Designing an antibody against Holliday junction resolvase

The target was Holliday junction resolvase from Bacillota: MVEFTIHGELPNLNEIIAVSKKHWSSYSRMKKTYTHLVKLHARNLPKIEQADFEITWYCKDRRQDKDNVIAGQKFIFDGLVDAGVLINDGWSQIGDIKHTFEVDKKNPRVEVRIEEVS

The starting antibody Fv was: VH: EVQLVESGGGLVQPGGSLRLSCAASGFTSRNESSHWVRQAPGKGLEWVAYIILYSGASDYADSVKGRFTISADTSKNTAYLQMNSLRAEDTAVYYCSRQTLLPLSPDYKAYWGQGTLVTVSS VL: DIQMTQSPSSLSASVGDRVTITCRASQAVDDFLAWYQQKPGKAPKLLIYAADNLQSGVPSRFSGSGSGTDFTLTISSLQPEDFATYYCQSDYDLPTFGQGTKVEIK

Predicted complex (target, then binder):
Amino acid sequence: MVEFTIHGELPNLNEIIAVSKKHWSSYSRMKKTYTHLVKLHARNLPKIEQADFEITWYCKDRRQDKDNVIAGQKFIFDGLVDAGVLINDGWSQIGDIKHTFEVDKKNPRVEVRIEEVS
Amino acid sequence: EVQLVESGGGLVQPGGSLRLSCAASGFTSRNESSHWVRQAPGKGLEWVAYIILYSGASDYADSVKGRFTISADTSKNTAYLQMNSLRAEDTAVYYCSRQTLLPLSPDYKAYWGQGTLVTVSS
Amino acid sequence: DIQMTQSPSSLSASVGDRVTITCRASQAVDDFLAWYQQKPGKAPKLLIYAADNLQSGVPSRFSGSGSGTDFTLTISSLQPEDFATYYCQSDYDLPTFGQGTKVEIK
């Protein structure tokens, strides 16, 4: 069982759409920088062939719908692949994904728990 | 305004140890990394190590891996570099830098200290 | 490990000249490239981040361009205070600095 925490917030779906409409290079930079953020948190984690995931979103408030918030998982999986923790983000590597939501105005963050399946 | 103050440099014999400190003051965020970058006399910049302050995730340049340890005390807003098994080629001015984690974001910032001299000689 | 190679290693130019410094990465670094200026006895100063973004407070005569593996720092009209050594740095993977380019004013 492996876990890590990303402090702050990842882009939600509304933010991704808004940036994509402004300029294609703005979205490309958003994707690259948030993928890089996750990679930095994950680069010393062990290689995992297949795992279940529990992602706990500590939001600063309840204004964003949960389905909007979980769009940020894209950067989590992209970052894990880029860090070499997962070989890719396909069906063989990613099992169940459970999302849990909490509010923490003073310390918004994303906690990722990885349970290897052998 | 963020200010960084390095300390702990000095003269040490080969095989010895030193501990550098980098204390930050002013507003800082949980989404920052602390870096050590060194510069040997008359030479270029060489990145040494980073740590993400609140997660503890860290890594090292190959030249120091296994000998140096970076750590952080978030309650003191301070990063440390423990340097063991020092060699003559570790002689350098050691700079600390505090950087936001999103290098492609328009909010990106990099702050630097004044540097502290480490001399490794017999 | 990503290697950053700067060209030239040094140059001399007159006030008002256009100066171009290049940086080549051993593999693609996307936009994860910064340019630093360092004056003798001082800490490095960030000029350009994300290949082409000018840091706040940096004069507009400085600009960055390029992508992938080939990057350029341009000083459109060299000033006396621009005497310094310039470094490119990638942080696509672990941070890696180029060897530096010393700019001397004639």

All structures were computer models, and the effects on binding were predicted from them rather than measured.

1. The first variant made heavy-chain I52L+S55N (numbering is sequential along each chain). Ile52 had rested against the target's Leu40 and His41, while Ser55 grazed its Thr5 and His41. Computed binding went down sharply, and the starting design stayed. The variant could not be placed reliably on the target, so there were no contacts to explain the drop.

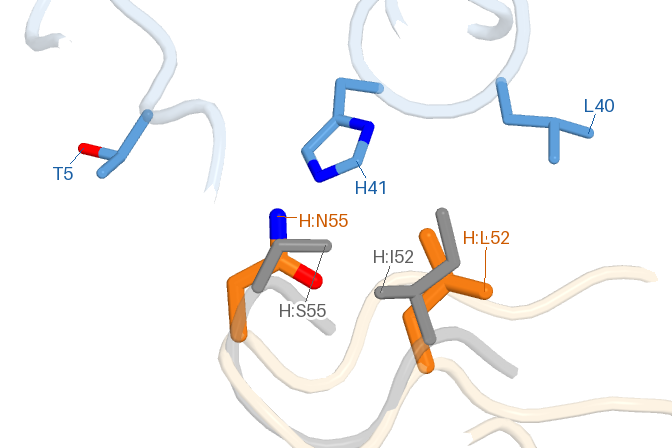
Heavy-chain I52L+S55N near Thr5, Leu40 and His41, with old side chains in gray, new ones in orange and target residues in blue. These views use one predicted model apiece and draw its polar contacts as dashes; some don't hold up in repeat predictions, and the text doesn't count them.

2. Heavy-chain N31Q + light-chain N53S replaced asparagines that hydrogen-bonded to the target's His7 backbone and Arg29, respectively. The pair was predicted to improve binding and was carried forward. Gln31 lay against target His7 and Gly8, while Ser53 only brushed Arg29. Glutamine's longer reach may have suited this edge of the site, though neither change was tested alone.

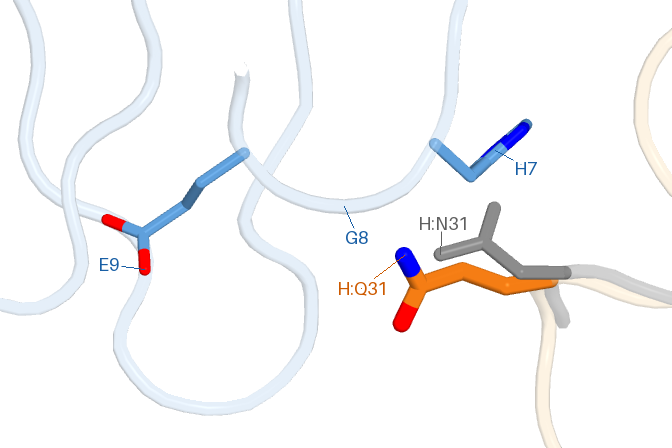
Heavy-chain N31Q beside target His7, Gly8 and Glu9.

3. Next came heavy-chain S55T + light-chain D93N. Ser55 had skimmed target Thr5, His7 and His41, and Asp93 had formed salt bridges with target Lys39 and Arg43. This variant was expected to be a weaker binder and was dropped. Thr55 fitted more closely and hydrogen-bonded to His41, but Asn93 managed only a hydrogen bond to Lys39. Lost charge pairing or crowding by threonine could have been responsible.

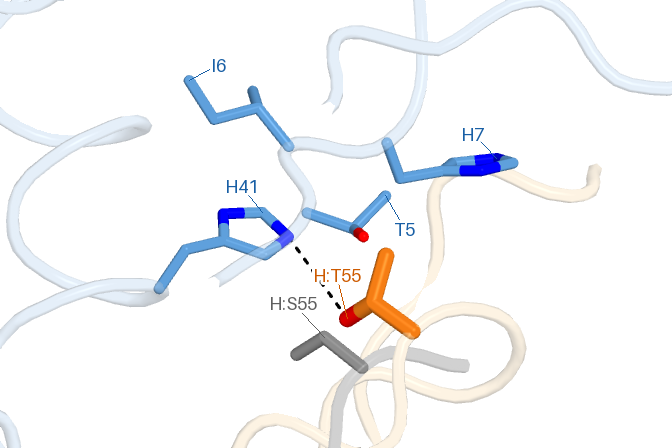
Heavy-chain S55T among target Thr5, Ile6, His7 and His41.

4. Heavy-chain R30Q+I52N altered an arginine that touched target His7 and hydrogen-bonded to Asn107, along with the isoleucine on target Leu40 and His41. The changes were predicted to be very harmful and were discarded. No dependable pose emerged, so it is only a guess that polar asparagine suited the greasy Leu40 poorly.

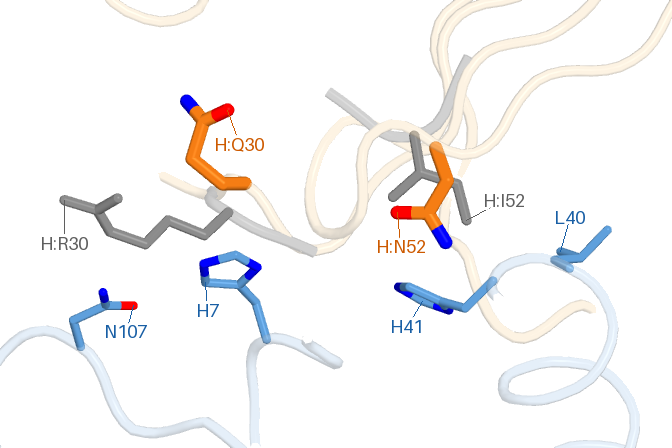
Heavy-chain R30Q+I52N laid onto the earlier design's pose, with target His7, Leu40, His41 and Asn107.

5. Heavy-chain R30L+A57V changed the same arginine, plus an alanine that sat against target His41. Computed binding went up, making this the best design so far. Leu30 nestled among target His7, Gly8, Asn107 and Pro108, and heavy-chain Gln31 gained a hydrogen bond to the target's Glu9 backbone. Val57 made only faint contact, and heavy-chain Tyr50 lost its hold on target Leu40 and Arg43. A better fit around Leu30 plausibly outweighed those losses, although valine may have contributed.

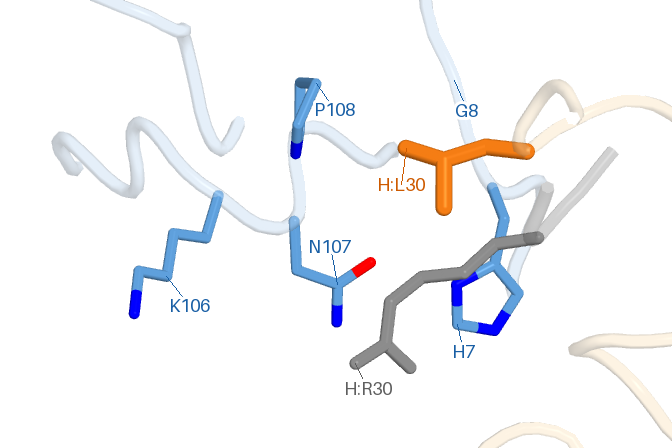
Heavy-chain R30L with target His7, Gly8, Lys106, Asn107 and Pro108.

6. In heavy-chain S105N + light-chain Y92D, the old serine had grazed target Thr33, and the tyrosine's backbone had hydrogen-bonded to target His36. The combination was predicted to impair binding and was set aside. Both new residues merely brushed the target. The His36 bond disappeared, as did one from the heavy-chain Leu104 backbone to Thr33, which may explain the decline.

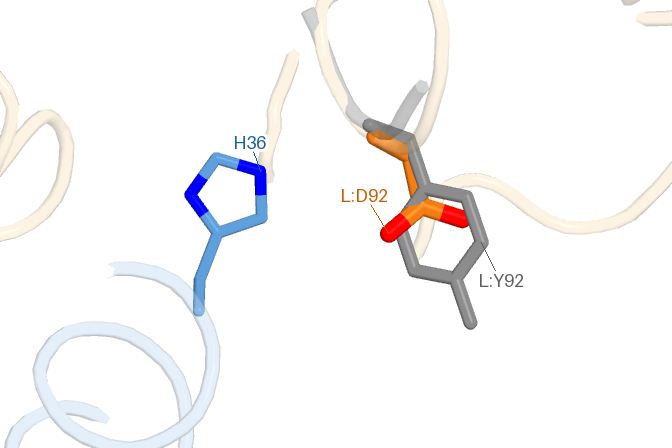
Light-chain Y92D next to target His36.

7. Heavy-chain L30Y+V57A exchanged the leucine lying among target His7, Gly8, Asn107 and Pro108, and the valine skimming target Leu40 and His41. A weaker binder was expected, so neither change was kept. Tyr30 hydrogen-bonded to the target's Lys106 backbone but left Asn107, and Ala57 hardly reached Leu40. The ring perhaps fitted these loops less neatly than leucine.

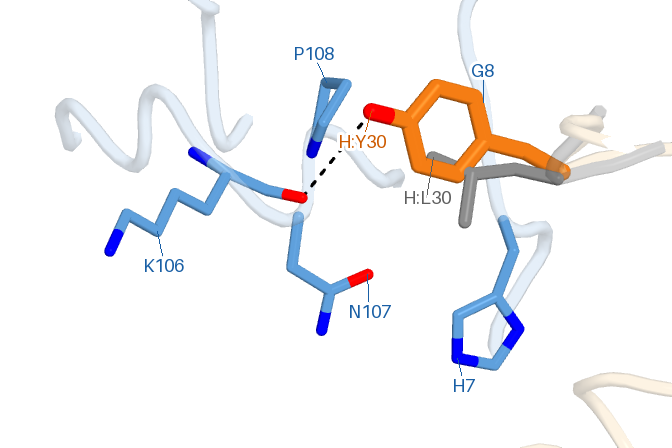
Heavy-chain L30Y near target His7, Gly8, Lys106, Asn107 and Pro108.

8. Heavy-chain L30R+Q31N restored the starting residues in place of that leucine and the glutamine bonded to the target's His7 and Glu9 backbones. Computed binding fell, and the reversal was abandoned. Arg30 held only target Asn107, and Asn31 scarcely met His7. This suggested that leucine and glutamine together covered the patch better.

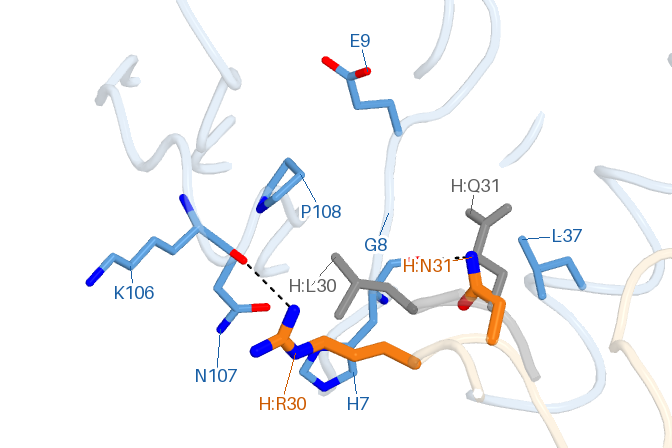
Heavy-chain L30R+Q31N with target residues including His7, Gly8, Glu9, Asn107 and Pro108.

9. Before heavy-chain D59E+L102F, Asp59 had formed a salt bridge with target Arg43, and Leu102 had leaned on target Thr33, Tyr34 and Leu37. The variant was predicted to impair binding severely and went no further. Glu59 kept the bridge and added a hydrogen bond to target Asn44. However, Phe102 lost Leu37, and heavy-chain Leu104 lost target Arg29 and Thr33. The bulky ring may have unseated the binder's loop from the target helix.

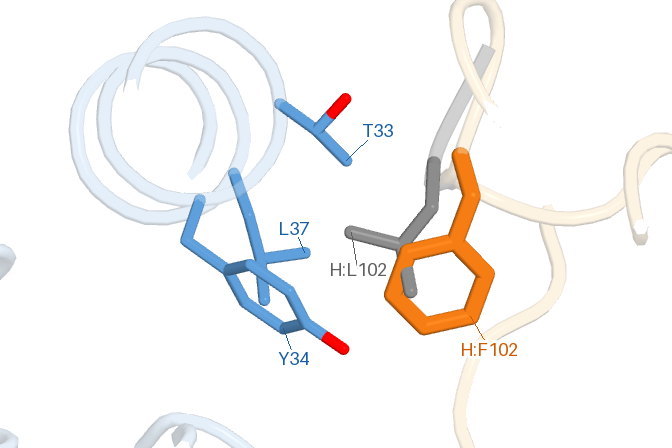
Heavy-chain L102F against target Thr33, Tyr34 and Leu37.

10. Light-chain D52L+Y92F replaced an aspartate paired with target Arg29 and the tyrosine whose backbone bonded to target His36. The changes were predicted to be harmless but no help, so the best design so far stood. Phe92 preserved the backbone bond, which needed no hydroxyl. Leu52 found no steady partner, and light-chain Asp31 also lost its bridge to Arg29, implying that these salt bridges mattered little.

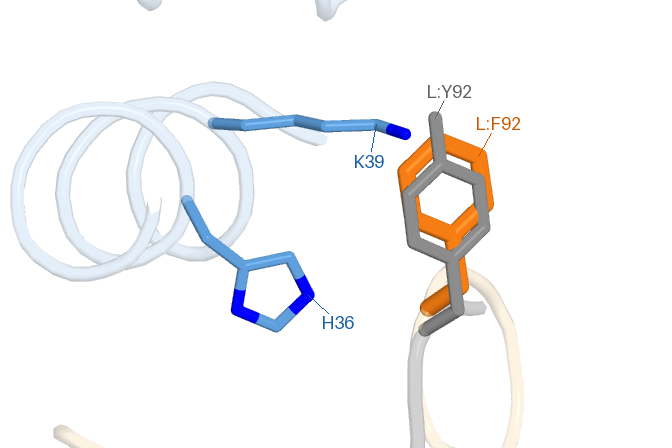
Light-chain Y92F beside target His36 and Lys39.

11. Heavy-chain Y54W+L102Q swapped a tyrosine resting on target His7 and the leucine spanning target Thr33, Tyr34 and Leu37. The result was expected to be a much weaker binder and was rejected. Gln102 retained only Leu37. Trp54 reached target His7 and Asn107, while heavy-chain Leu30 came away from target His7, Gly8 and Pro108. Tryptophan may have displaced that leucine, and polar glutamine probably suited the helix's nonpolar patch poorly.

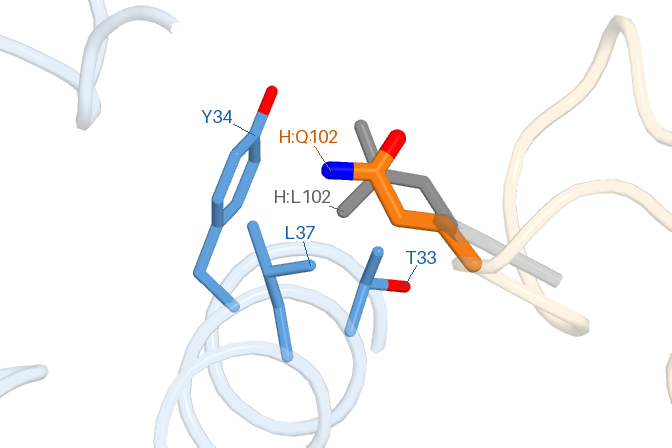
Heavy-chain L102Q with target Thr33, Tyr34 and Leu37.

12. Heavy-chain L104M + light-chain D30V followed. Leu104 had lain along target Arg29, Lys32 and Thr33, and Asp30 had formed a salt bridge with Lys32. Computed binding went down, and both changes were dropped. Met104 kept a backbone bond to Thr33 but no longer packed against it, while Val30 touched Lys32 without pairing with its charge. Either loss could have mattered, though contacts shifted elsewhere too.

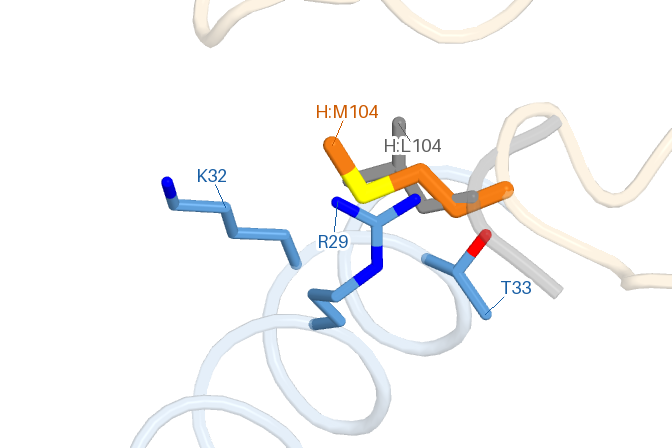
Heavy-chain L104M alongside target Arg29, Lys32 and Thr33.

13. Heavy-chain I52L + light-chain F32L changed the isoleucine on target Leu40 and His41 and a phenylalanine on target Lys32 and His36. Computed binding stayed about level, and the variant was not adopted. Leu52 kept isoleucine's partners, while Leu32 held only His36. Leucine seemed an adequate nonpolar substitute at both sites, casting suspicion on S55N in the first variant, albeit in a different background.

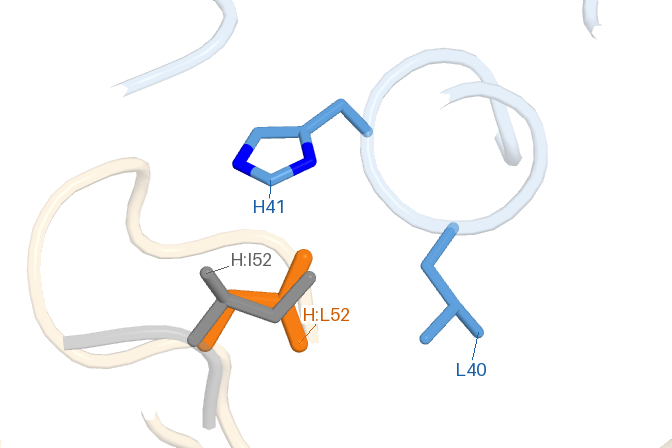
Heavy-chain I52L against target Leu40 and His41.

14. With heavy-chain S55Q + light-chain D31Q, the outgoing serine had grazed target Thr5, His7 and His41, and the aspartate had paired with target Arg29. This was predicted to be very harmful and was discarded. Gln55 pressed against His41 and bonded to its backbone. Light-chain Gln31 made only glancing contact, and light-chain Ala50 lost its backbone bond to Arg29. Since variant 10 had tolerated losing the Asp31 bridge, bulk at position 55 seemed the likelier cause.

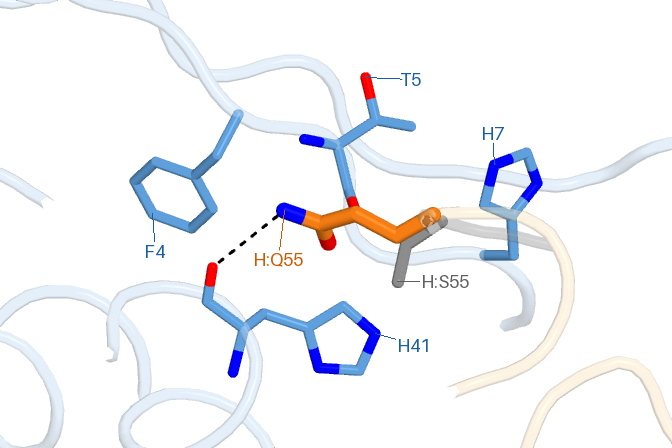
Heavy-chain S55Q near target Phe4, Thr5, His7 and His41.

15. Heavy-chain S55Q + light-chain D52N combined the same serine change with replacement of another aspartate paired with target Arg29. Computed binding dropped steeply, leaving the best design so far in place. Asn52 made no lasting contact, and Gln55 engaged target His7, Leu37 and His41. The antibody shifted, and heavy-chain Leu30 lost target His7, Gly8 and Pro108. Glutamine apparently won its contacts at the expense of the wider fit.

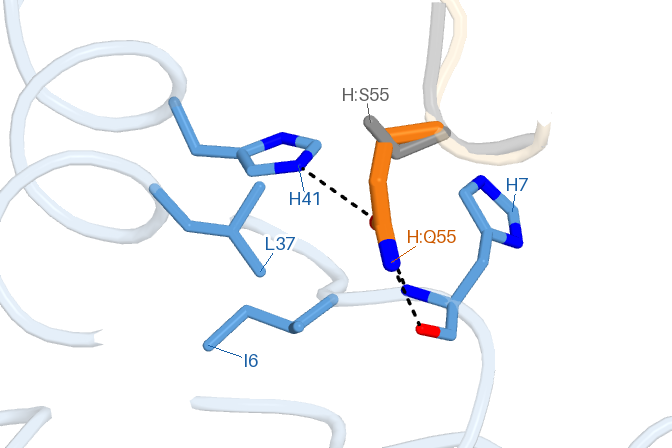
Heavy-chain S55Q with target Ile6, His7, Leu37 and His41, the old binder laid onto the new pose.

16. Heavy-chain P103V + light-chain D91L replaced a proline that brushed target Thr33 and an aspartate whose backbone bonded to target His36. The pair was predicted to be helpful and was kept. Val103 made a backbone hydrogen bond to Thr33, Leu91 preserved the His36 bond, and light-chain Asp31 gained a salt bridge with target Lys32. Replacing proline frees a backbone NH and may have let the loop settle, though neither change was isolated.

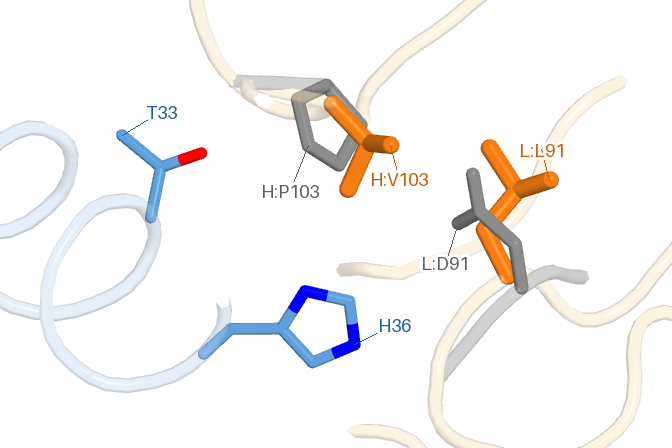
Heavy-chain P103V + light-chain D91L near target Thr33 and His36.

Variant 16 was the best overall and was expected to be a far stronger binder than the start. It carried heavy-chain R30L+N31Q+A57V+P103V and light-chain N53S+D91L: VH: EVQLVESGGGLVQPGGSLRLSCAASGFTSLQESSHWVRQAPGKGLEWVAYIILYSGVSDYADSVKGRFTISADTSKNTAYLQMNSLRAEDTAVYYCSRQTLLVLSPDYKAYWGQGTLVTVSS VL: DIQMTQSPSSLSASVGDRVTITCRASQAVDDFLAWYQQKPGKAPKLLIYAADSLQSGVPSRFSGSGSGTDFTLTISSLQPEDFATYYCQSLYDLPTFGQGTKVEIK

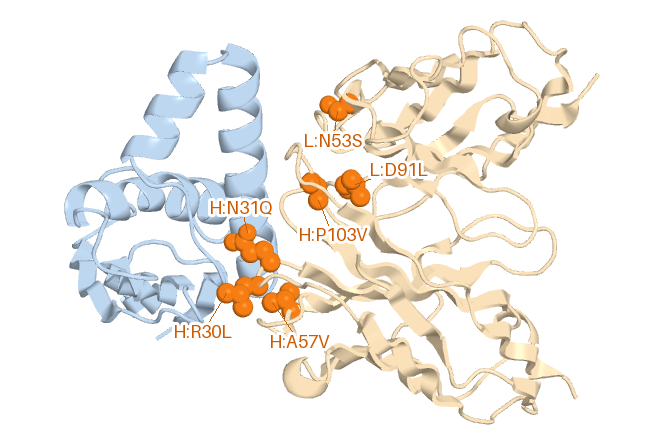
The final complex, with the target in pale blue, the binder in pale orange and side chains that differ from the start as orange spheres.

Against this target, the predictions favored medium-sized nonpolar side chains on the helical surface from Arg29 to His41, supplied by heavy-chain Leu101, Leu102, Leu104 and isoleucine or leucine at 52. Around target His7 and the nearby loops, they favored heavy-chain Leu30 and Tyr54 for packing and Gln31 for hydrogen bonds to the target's backbone. Heavy-chain Val103 and light-chain Leu91 were preferred as a pair, both bonding through their backbones.

The favored designs also met target Lys32 and Arg43 with acidic residues, notably light-chain Asp30 and Asp93 and heavy-chain Asp59, whereas salt bridges to target Arg29 looked dispensable. Because changes came in pairs, the warnings are inferences: the predictions argued against anything larger than serine at heavy-chain 55, aromatic or polar replacements at heavy-chain 102, and a polar residue at heavy-chain 52.